# Minibinder edits against Gimesia MoeZ

The target was the putative adenylyltransferase/sulfurtransferase MoeZ from Gimesia, possibly a single domain of it.

Target sequence: MKWTCAVVFTLLITSMGFAVEHTKDSLATIKKNVESKKAVLVDVREKGEWDAGHVKGAIFLPLSSLQDGITAAEQKKLPQDKVVYLHCAVGFRAKIAASLLKKYNDKVRPLPQGYEELIESGFQKSK

Starting minibinder: QSVLEVFRDLREEFPDEEASLLLDDMLEDYRERERNGGSSKRMERLFMKELARFAREQRRKRRQQ

The two are predicted to dock like this:
């Protein structure tokens, strides 16, 4: 009994320790940083979601493409000298994308807010 | 079927540690959004689509094993 409990706690702690958490930056701060070119906004949703509507000026980098293996071309889409905000539909995929990208770019910040929240808060829709 | 019922069903279907941790993390995201006053109908729709996507990916991985 004691050793099974210890093993479960150890595995849970180790597994929980690698996740990248959502940024605490406000949407106002994010918008300001993107508009001033201190940051870029990256959409990690899939192509069907992107084609249905996306934020003007966002970089398209779908999570499925990152999960297939991160290519040099994909890495080159991301500036090394700017904050990289990642968003998706509800914030969850953004955390997965951040975890995959972190070893290539230390400025990735996944948003808890999704596309619909960004538009409602005043980010401009591309179409 | 509600978002919470789908979370429970997927936890039963995919009991492996990795899938369980991802589902628990997604459920915490859902509960945080609920506490922060998001629209429950919009939030339900968006998370249902997200869970459907997760389930399709997990079923695909299982068939390839």
């Amino acid at each position: 009994m004691k050793w099974t409990c210890a093993v479960v706690f150890t595995l849970l702690i180790t597994s929980m320790g690698f996740a990248v958490e959502h940024t605490k930056d406000s949407l106002a701060t994010i918008k300001k940083n993107v508009e001033s070119k201190k940051a870029v906004l990256v959409d990690v949703r899939e192509k069907g979601e992107w084609d249905a509507g996306h934020v003007k000026g966002a970089i398209f980098l779908p999570l499925s493409s990152l999960q297939d293996g991160i290519t040099a071309a994909e890495q080159k889409k991301l500036p090394q000298d700017k904050v990289v905000y990642l968003h998706c539909a509800v914030g969850f995929r953004a955390k997965i994308a951040a975890s995959l990208l972190k070893k290539y770019n230390d400025k990735v910040r996944p948003l808890p807010q999704g596309y619909e929240e960004l538009i409602e808060s005043g980010f401009q829709k591309s179409k | 079927q509600s978002v919470l019922e789908v979370f429970r069903d997927l936890r039963e279907e995919f009991p492996d540690e990795e899938a369980s941790l991802l589902l628990d993390d997604m459920l915490e995201d859902y509960r945080e959004r609920e506490r922060n006053g998001g629209s429950s109908k919009r939030m339900e729709r968006l998370f249902m689509k997200e869970l459907a996507r997760f389930a399709r990916e997990q079923r695909r991985k299982r068939r390839q094993q």

All structures and binding effects here were inferred by computation, not observed in experiments.

## Design 1: E17H/L22F

Both edits fell in helix 2 of the starting binder, the initial baseline. E17 only grazed target L12, while L22 rested against target F92. With E17H/L22F, predicted binding weakened sharply. H17 made no lasting contact, F22 touched target F92 and I96, and binder L46 lost its contact with target E116. The larger ring may have shifted the binder, though the contacts did not clearly explain so large a drop.

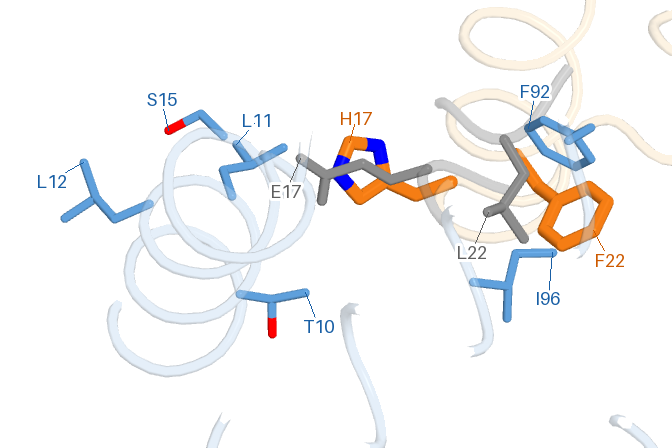
E17H/L22F, with old side chains in gray, new ones in orange and target residues, including L12, F92 and I96, in blue. Only one of the repeated predictions is pictured each time, with dashes for its possible hydrogen bonds; a bond that most other predictions lack is treated as absent in the text.

## Design 2: M26K/E50Q

Binder M26, in helix 2, lay against target F92. E50, in helix 3, touched target V90 and R93 and formed a salt bridge with the latter. The computed effect of M26K/E50Q was a large reduction in target engagement. The binder could not be placed reliably. Putting a charge against an aromatic ring and neutralizing a salt bridge were both plausible causes.

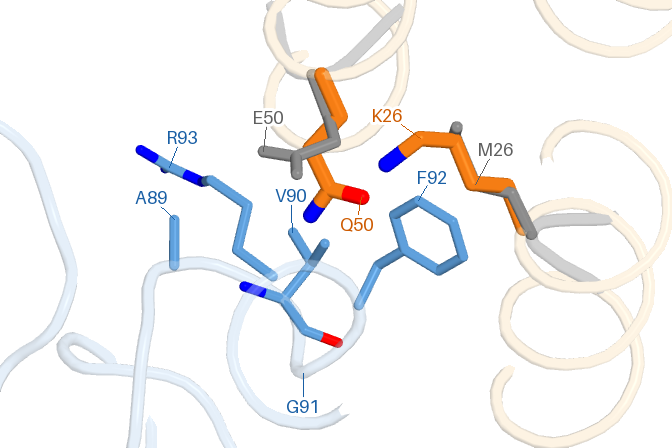
M26K/E50Q, overlaid on the baseline pose, near target V90, F92 and R93.

## Design 3: D29Y/R45H/E50Q

Each edited residue had formed a salt bridge: D29 with target K95, R45 with target E116 and E50 with target R93. Judged against the baseline, D29Y/R45H/E50Q gave greatly diminished predicted binding. No dependable pose emerged. Removing three charge pairs at once may have been too costly, and E50Q was shared with design 2.

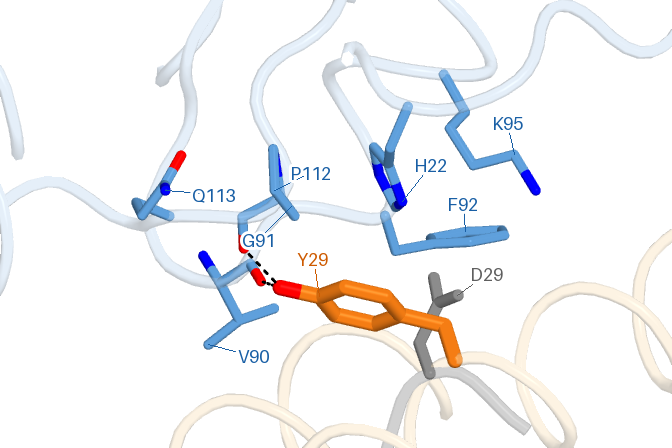
D29Y near target H22, F92 and K95.

## Design 4: E17I/L22Y

These edits again replaced binder E17, at the fringe of target L12, and L22, beside target F92. E17I/L22Y appeared to impair modelled binding, though less than design 1 had. I17 found no stable partner, and Y22 reached target F92 and I96. Both aromatics at binder position 22 had added a contact without a net gain, suggesting that leucine fitted better, although losing E17 could also have explained both results.

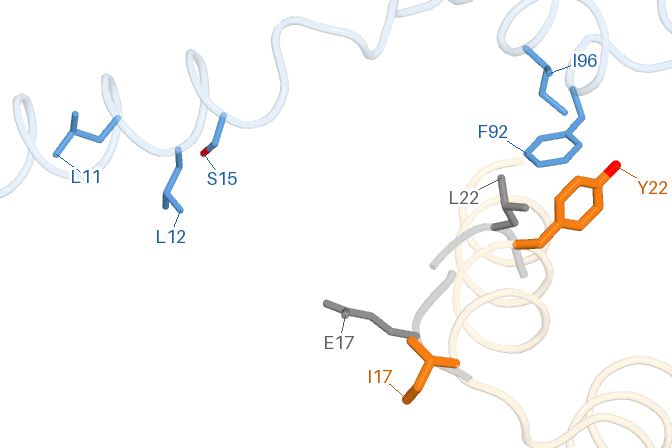
E17I/L22Y with target L12, F92 and I96.

## Design 5: D25Q/E50F

Binder D25, in helix 2, touched target F92 and paired with target K95, while E50 paired with target R93. When D25Q/E50F was made, predicted affinity fell steeply. The binding position became uncertain. Neither glutamine nor phenylalanine could supply the negative charge that these basic target residues seemed to favor.

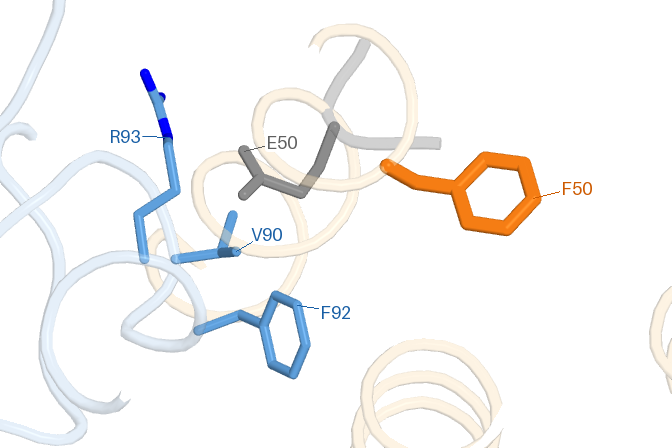
E50F, overlaid on the baseline pose, beside target V90, F92 and R93.

## Design 6: R45V/E57K

In binder helix 3, R45 formed a salt bridge with target E116, and E57 had no consistent partner. In the calculations, R45V/E57K appeared to boost binding, and it became the baseline. K57 made a hydrogen bond to target Q67, while V45 stayed clear of the target. Binder R42 lost its salt bridge to target E120 but now paired with E116, and binder L46 lost contact with E116. The new hydrogen bond may have helped, with R42 covering for R45, but neither edit was tested alone.

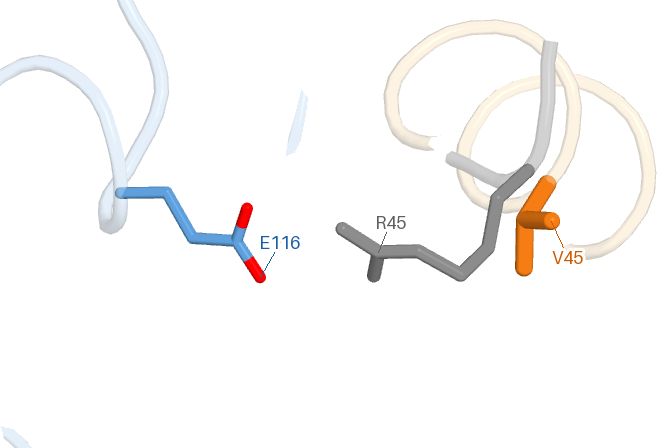
R45V beside target E116.

## Design 7: R42I/M43L/F47Q

In binder helix 3, R42 lay against target E116 and paired with its charge, M43 brushed target V90 and E117, and F47 rested on V90. With R42I/M43L/F47Q, predicted binding weakened greatly. The model found no convincing placement. The edits removed the remaining salt bridge to E116 and put a polar group by V90, either of which could have hurt.

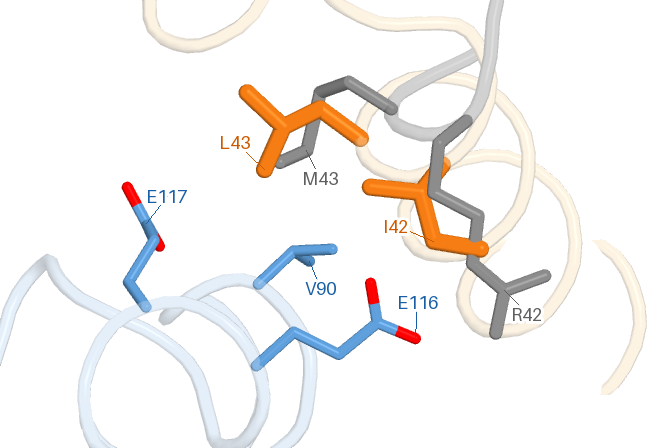
R42I/M43L, overlaid on the baseline pose, near target V90, E116 and E117.

## Design 8: D25G/E50K

Binder D25 and E50 held the salt bridges to target K95 and R93, although E50 also sat near the like-charged target E49. The modelled effect of D25G/E50K was engagement far below the baseline. The pose was unresolved. Lysine would have faced the positive R93, probably outweighing any attraction to E49, while glycine removed a charge pair and may have loosened helix 2.

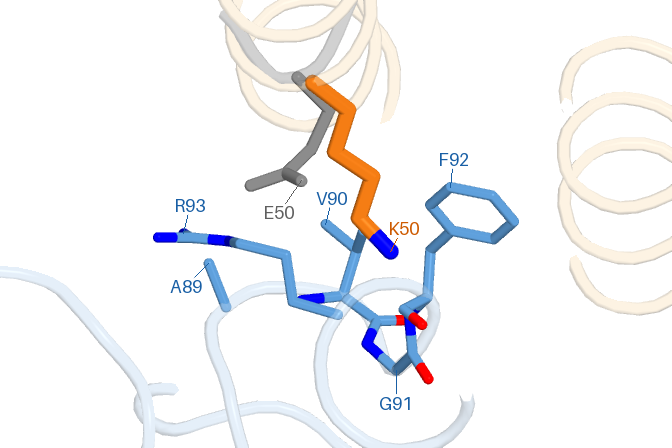
E50K, overlaid on the baseline pose, near target V90, F92 and R93.

## Design 9: R42Q/L46I

Binder R42 paired with target E116, and L46, one helical turn along, touched target V90. Against the baseline, R42Q/L46I conferred much poorer predicted binding. No trustworthy complex was obtained. Although the edits looked conservative, glutamine lacked the charge for a salt bridge, and isoleucine, which branches closer to the backbone, may have fitted V90 less well.

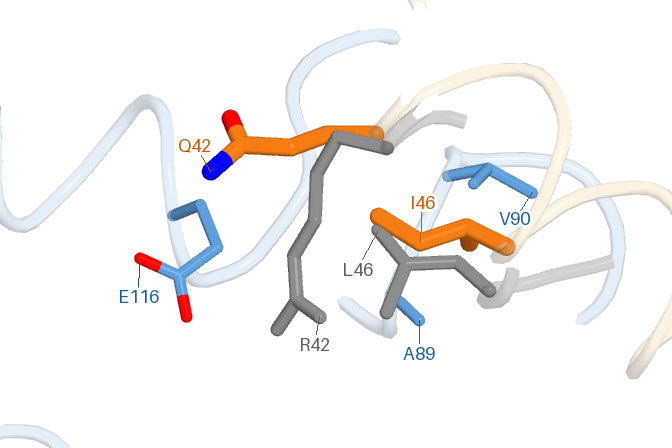
R42Q/L46I with target A89, V90 and E116.

## Design 10: D25L/R33G/L46K

Binder R33, in helix 2, formed hydrogen bonds to the backbone of target V90 and P112 and a salt bridge with target E117. D25 paired with target K95, and L46 touched V90. D25L/R33G/L46K appeared to impair computed binding severely. The binder had no well-defined position. Glycine could replace none of the arginine's bonds, but the lost acid and the new charge beside V90 were also suspects.

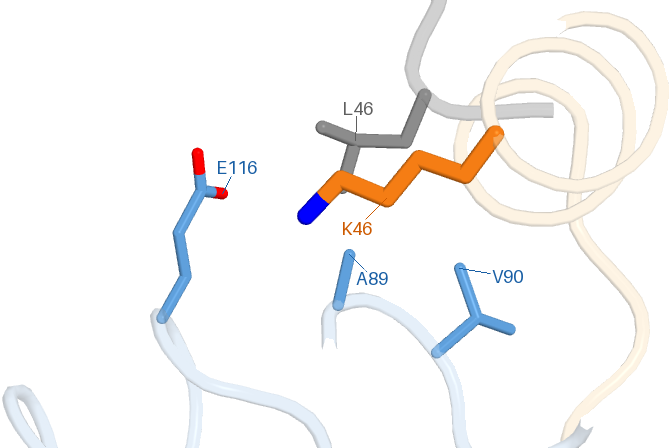
L46K near target A89, V90 and E116.

## Design 11: D25W/E50W

Besides their salt bridges to target K95 and R93, binder D25 touched target F92 and E50 touched target V90. With two tryptophans in their place, predicted affinity dropped a long way. No reliable binding mode was found. Extra nonpolar surface apparently could not stand in for the two acids, and the bulky rings may have crowded the interface.

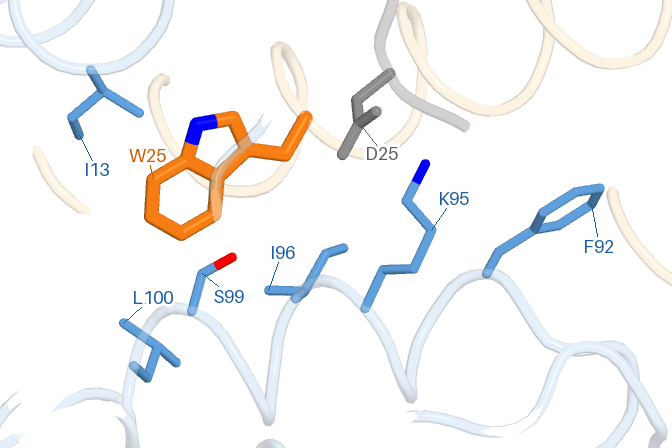
D25W near target F92, K95 and I96.

## Design 12: R42Q/E50R

Binder R42 and E50 paired with oppositely charged target residues, E116 and R93 respectively. According to the model, R42Q/E50R heavily compromised binding. The pose was again uncertain, and repulsion between R50 and target R93 was a possible cause. Every replacement of E50 had accompanied a large decline, pointing to a need for its negative charge, though always alongside other edits.

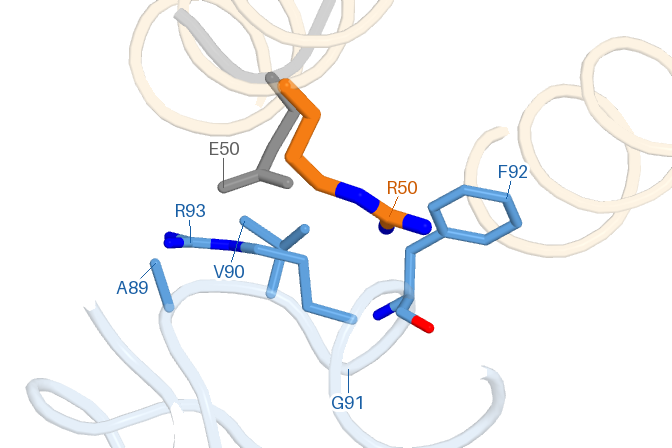
E50R, overlaid on the baseline pose, near target V90, F92 and R93.

## Design 13: M26L/D29I/N36R

Along binder helix 2, M26 touched target F92, D29 paired with target K95, and N36 made no regular contact. With M26L/D29I/N36R, predicted binding improved, and all three edits entered the baseline. L26 kept the F92 contact, I29 settled against target H22 and F92, and R36 just reached target E117. Binder D25 shifted its side-chain packing from F92 to K95, and R33 gained packing against target V90. A fuller hydrophobic patch around F92 may have outweighed the lost salt bridge, especially with D25 still serving K95.

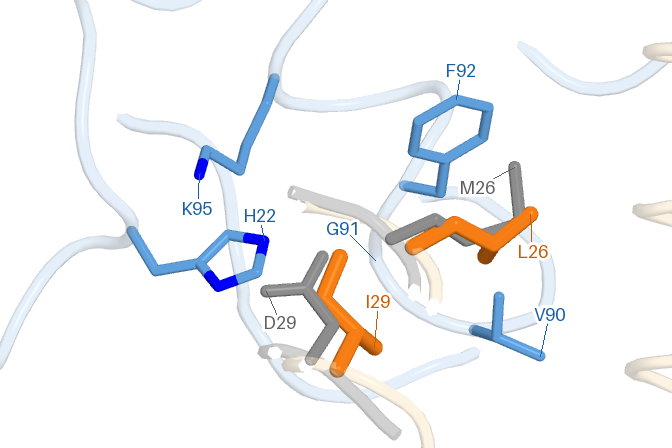
M26L/D29I with target H22, F92 and K95.

## Design 14: L26E/L46F

Both binder leucines made nonpolar contacts, L26 with target F92 and L46 with target V90. The predicted effect of L26E/L46F was sharply reduced engagement. The complex could not be modelled with confidence. Charges of both signs at binder position 26 had now accompanied large losses, consistent with a hydrophobic site, although F46 may also have been too bulky.

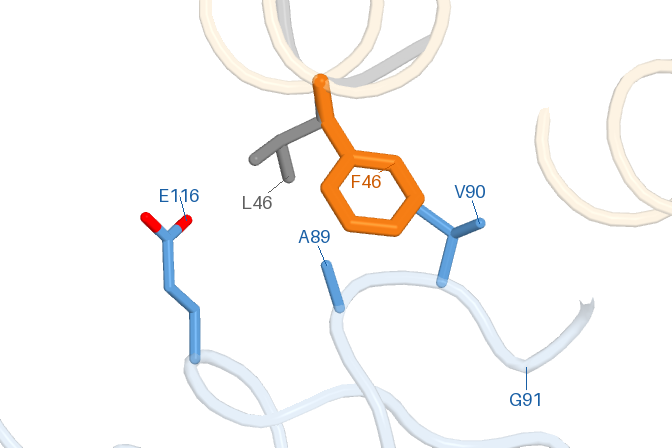
L46F, overlaid on the baseline pose, near target A89, V90 and E116.

## Design 15: R33D/F47H

Binder R33 bonded to the backbone of target V90 and P112 and paired with target E117. Both it and binder F47 lay against V90. Relative to the baseline, R33D/F47H gave far weaker computed binding. No clear pose remained. Aspartate could not donate the same hydrogen bonds and would likely have repelled E117, while histidine offered V90 a more polar ring.

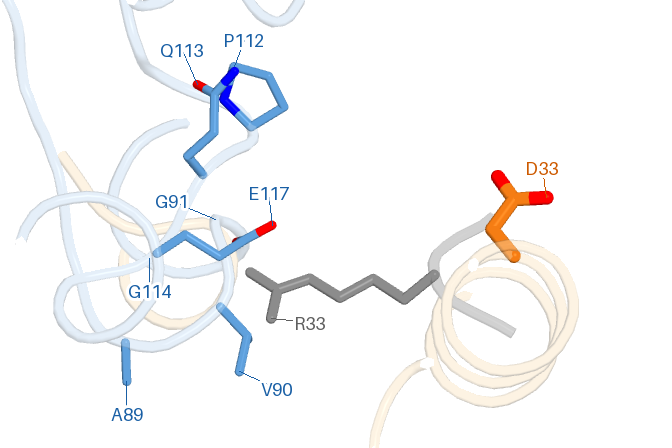
R33D, overlaid on the baseline pose, near target V90, P112 and E117.

## Design 16: I29D/K57E

These edits restored two starting residues. Binder I29 had touched target H22 and F92, while K57 by now only skimmed target Q67. I29D/K57E appeared to impair predicted binding greatly. D29 regained its salt bridge with target K95, E57 made no lasting contact, and binder D25 shifted its packing from K95 back to F92. The restored charge pair seemed a poor exchange for the hydrophobic contacts, though K57E may have shared the blame.

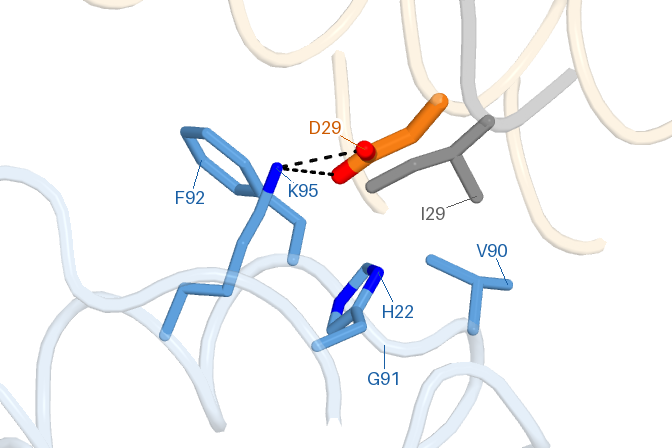
I29D near target H22, F92 and K95.

## Design 17: M43I/Q64A

Neither M43 nor Q64, both in binder helix 3, consistently touched the target in the baseline. When M43I/Q64A was made, predicted affinity climbed, and both edits were kept. Neither new side chain formed a stable contact. Elsewhere, binder R36 gained a hydrogen bond to the backbone of target P112, and R33 and L46 moved their packing from target V90 to target E117 and E116, respectively. The benefit was probably indirect, perhaps through helix stability or positioning.

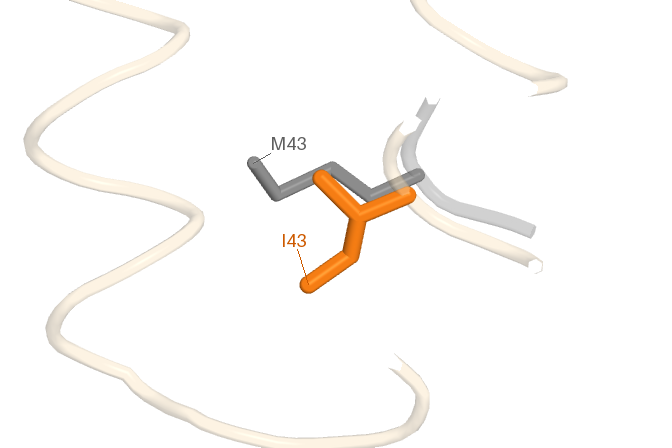
M43I, with no target residue close enough to be drawn.

## What the target wants from a binder

Design 17 was the best overall, carrying M26L/D29I/N36R/M43I/R45V/E57K/Q64A. Its predicted binding was far better than the starting binder's, and its interface was modelled with confidence.

Final sequence: QSVLEVFRDLREEFPDEEASLLLDDLLEIYRERERRGGSSKRIEVLFMKELARFARKQRRKRRAQ

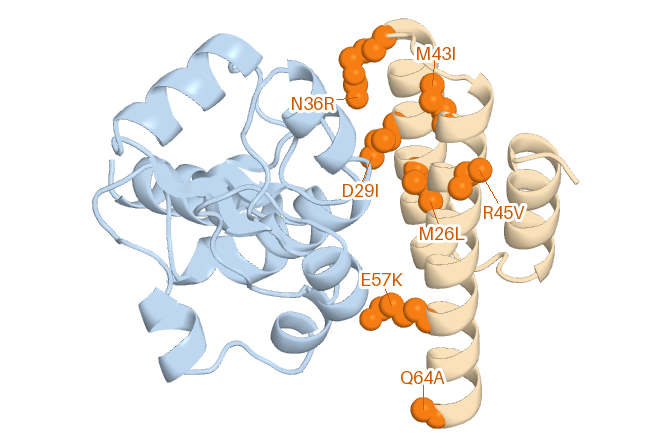
The final complex, with the target in pale blue, the binder in pale orange and side chains that differ from the start as orange spheres.

Because edits always came in groups, the preferences at single positions remained inferences. The predictions favored a hydrophobic center, with binder L22, L26, I29 and F54 surrounding target F92. I29 also reached target H22, binder L21 met target F18, and binder F47 covered target V90. Aliphatic side chains suited binder positions 22, 26 and 29, as did leucine at 46, finally beside target E116.

Around that center, the predictions favored complementary charges. Acids at binder positions 25 and 50 paired with target K95 and R93. Arginines at 33 and 36 paired with target E117, with R36 also bonding to the P112 backbone, and arginines at 42 and 53 paired with target E116 and E49. Binder K57 added a hydrogen bond to target Q67.

The predictions argued against replacing binder D25, R33, R42 or E50, placing a charge at 26, making 47 polar, or putting aromatics at 22. The original salt bridges from positions 29 and 45 appeared dispensable, since both were given up in designs with better predicted binding.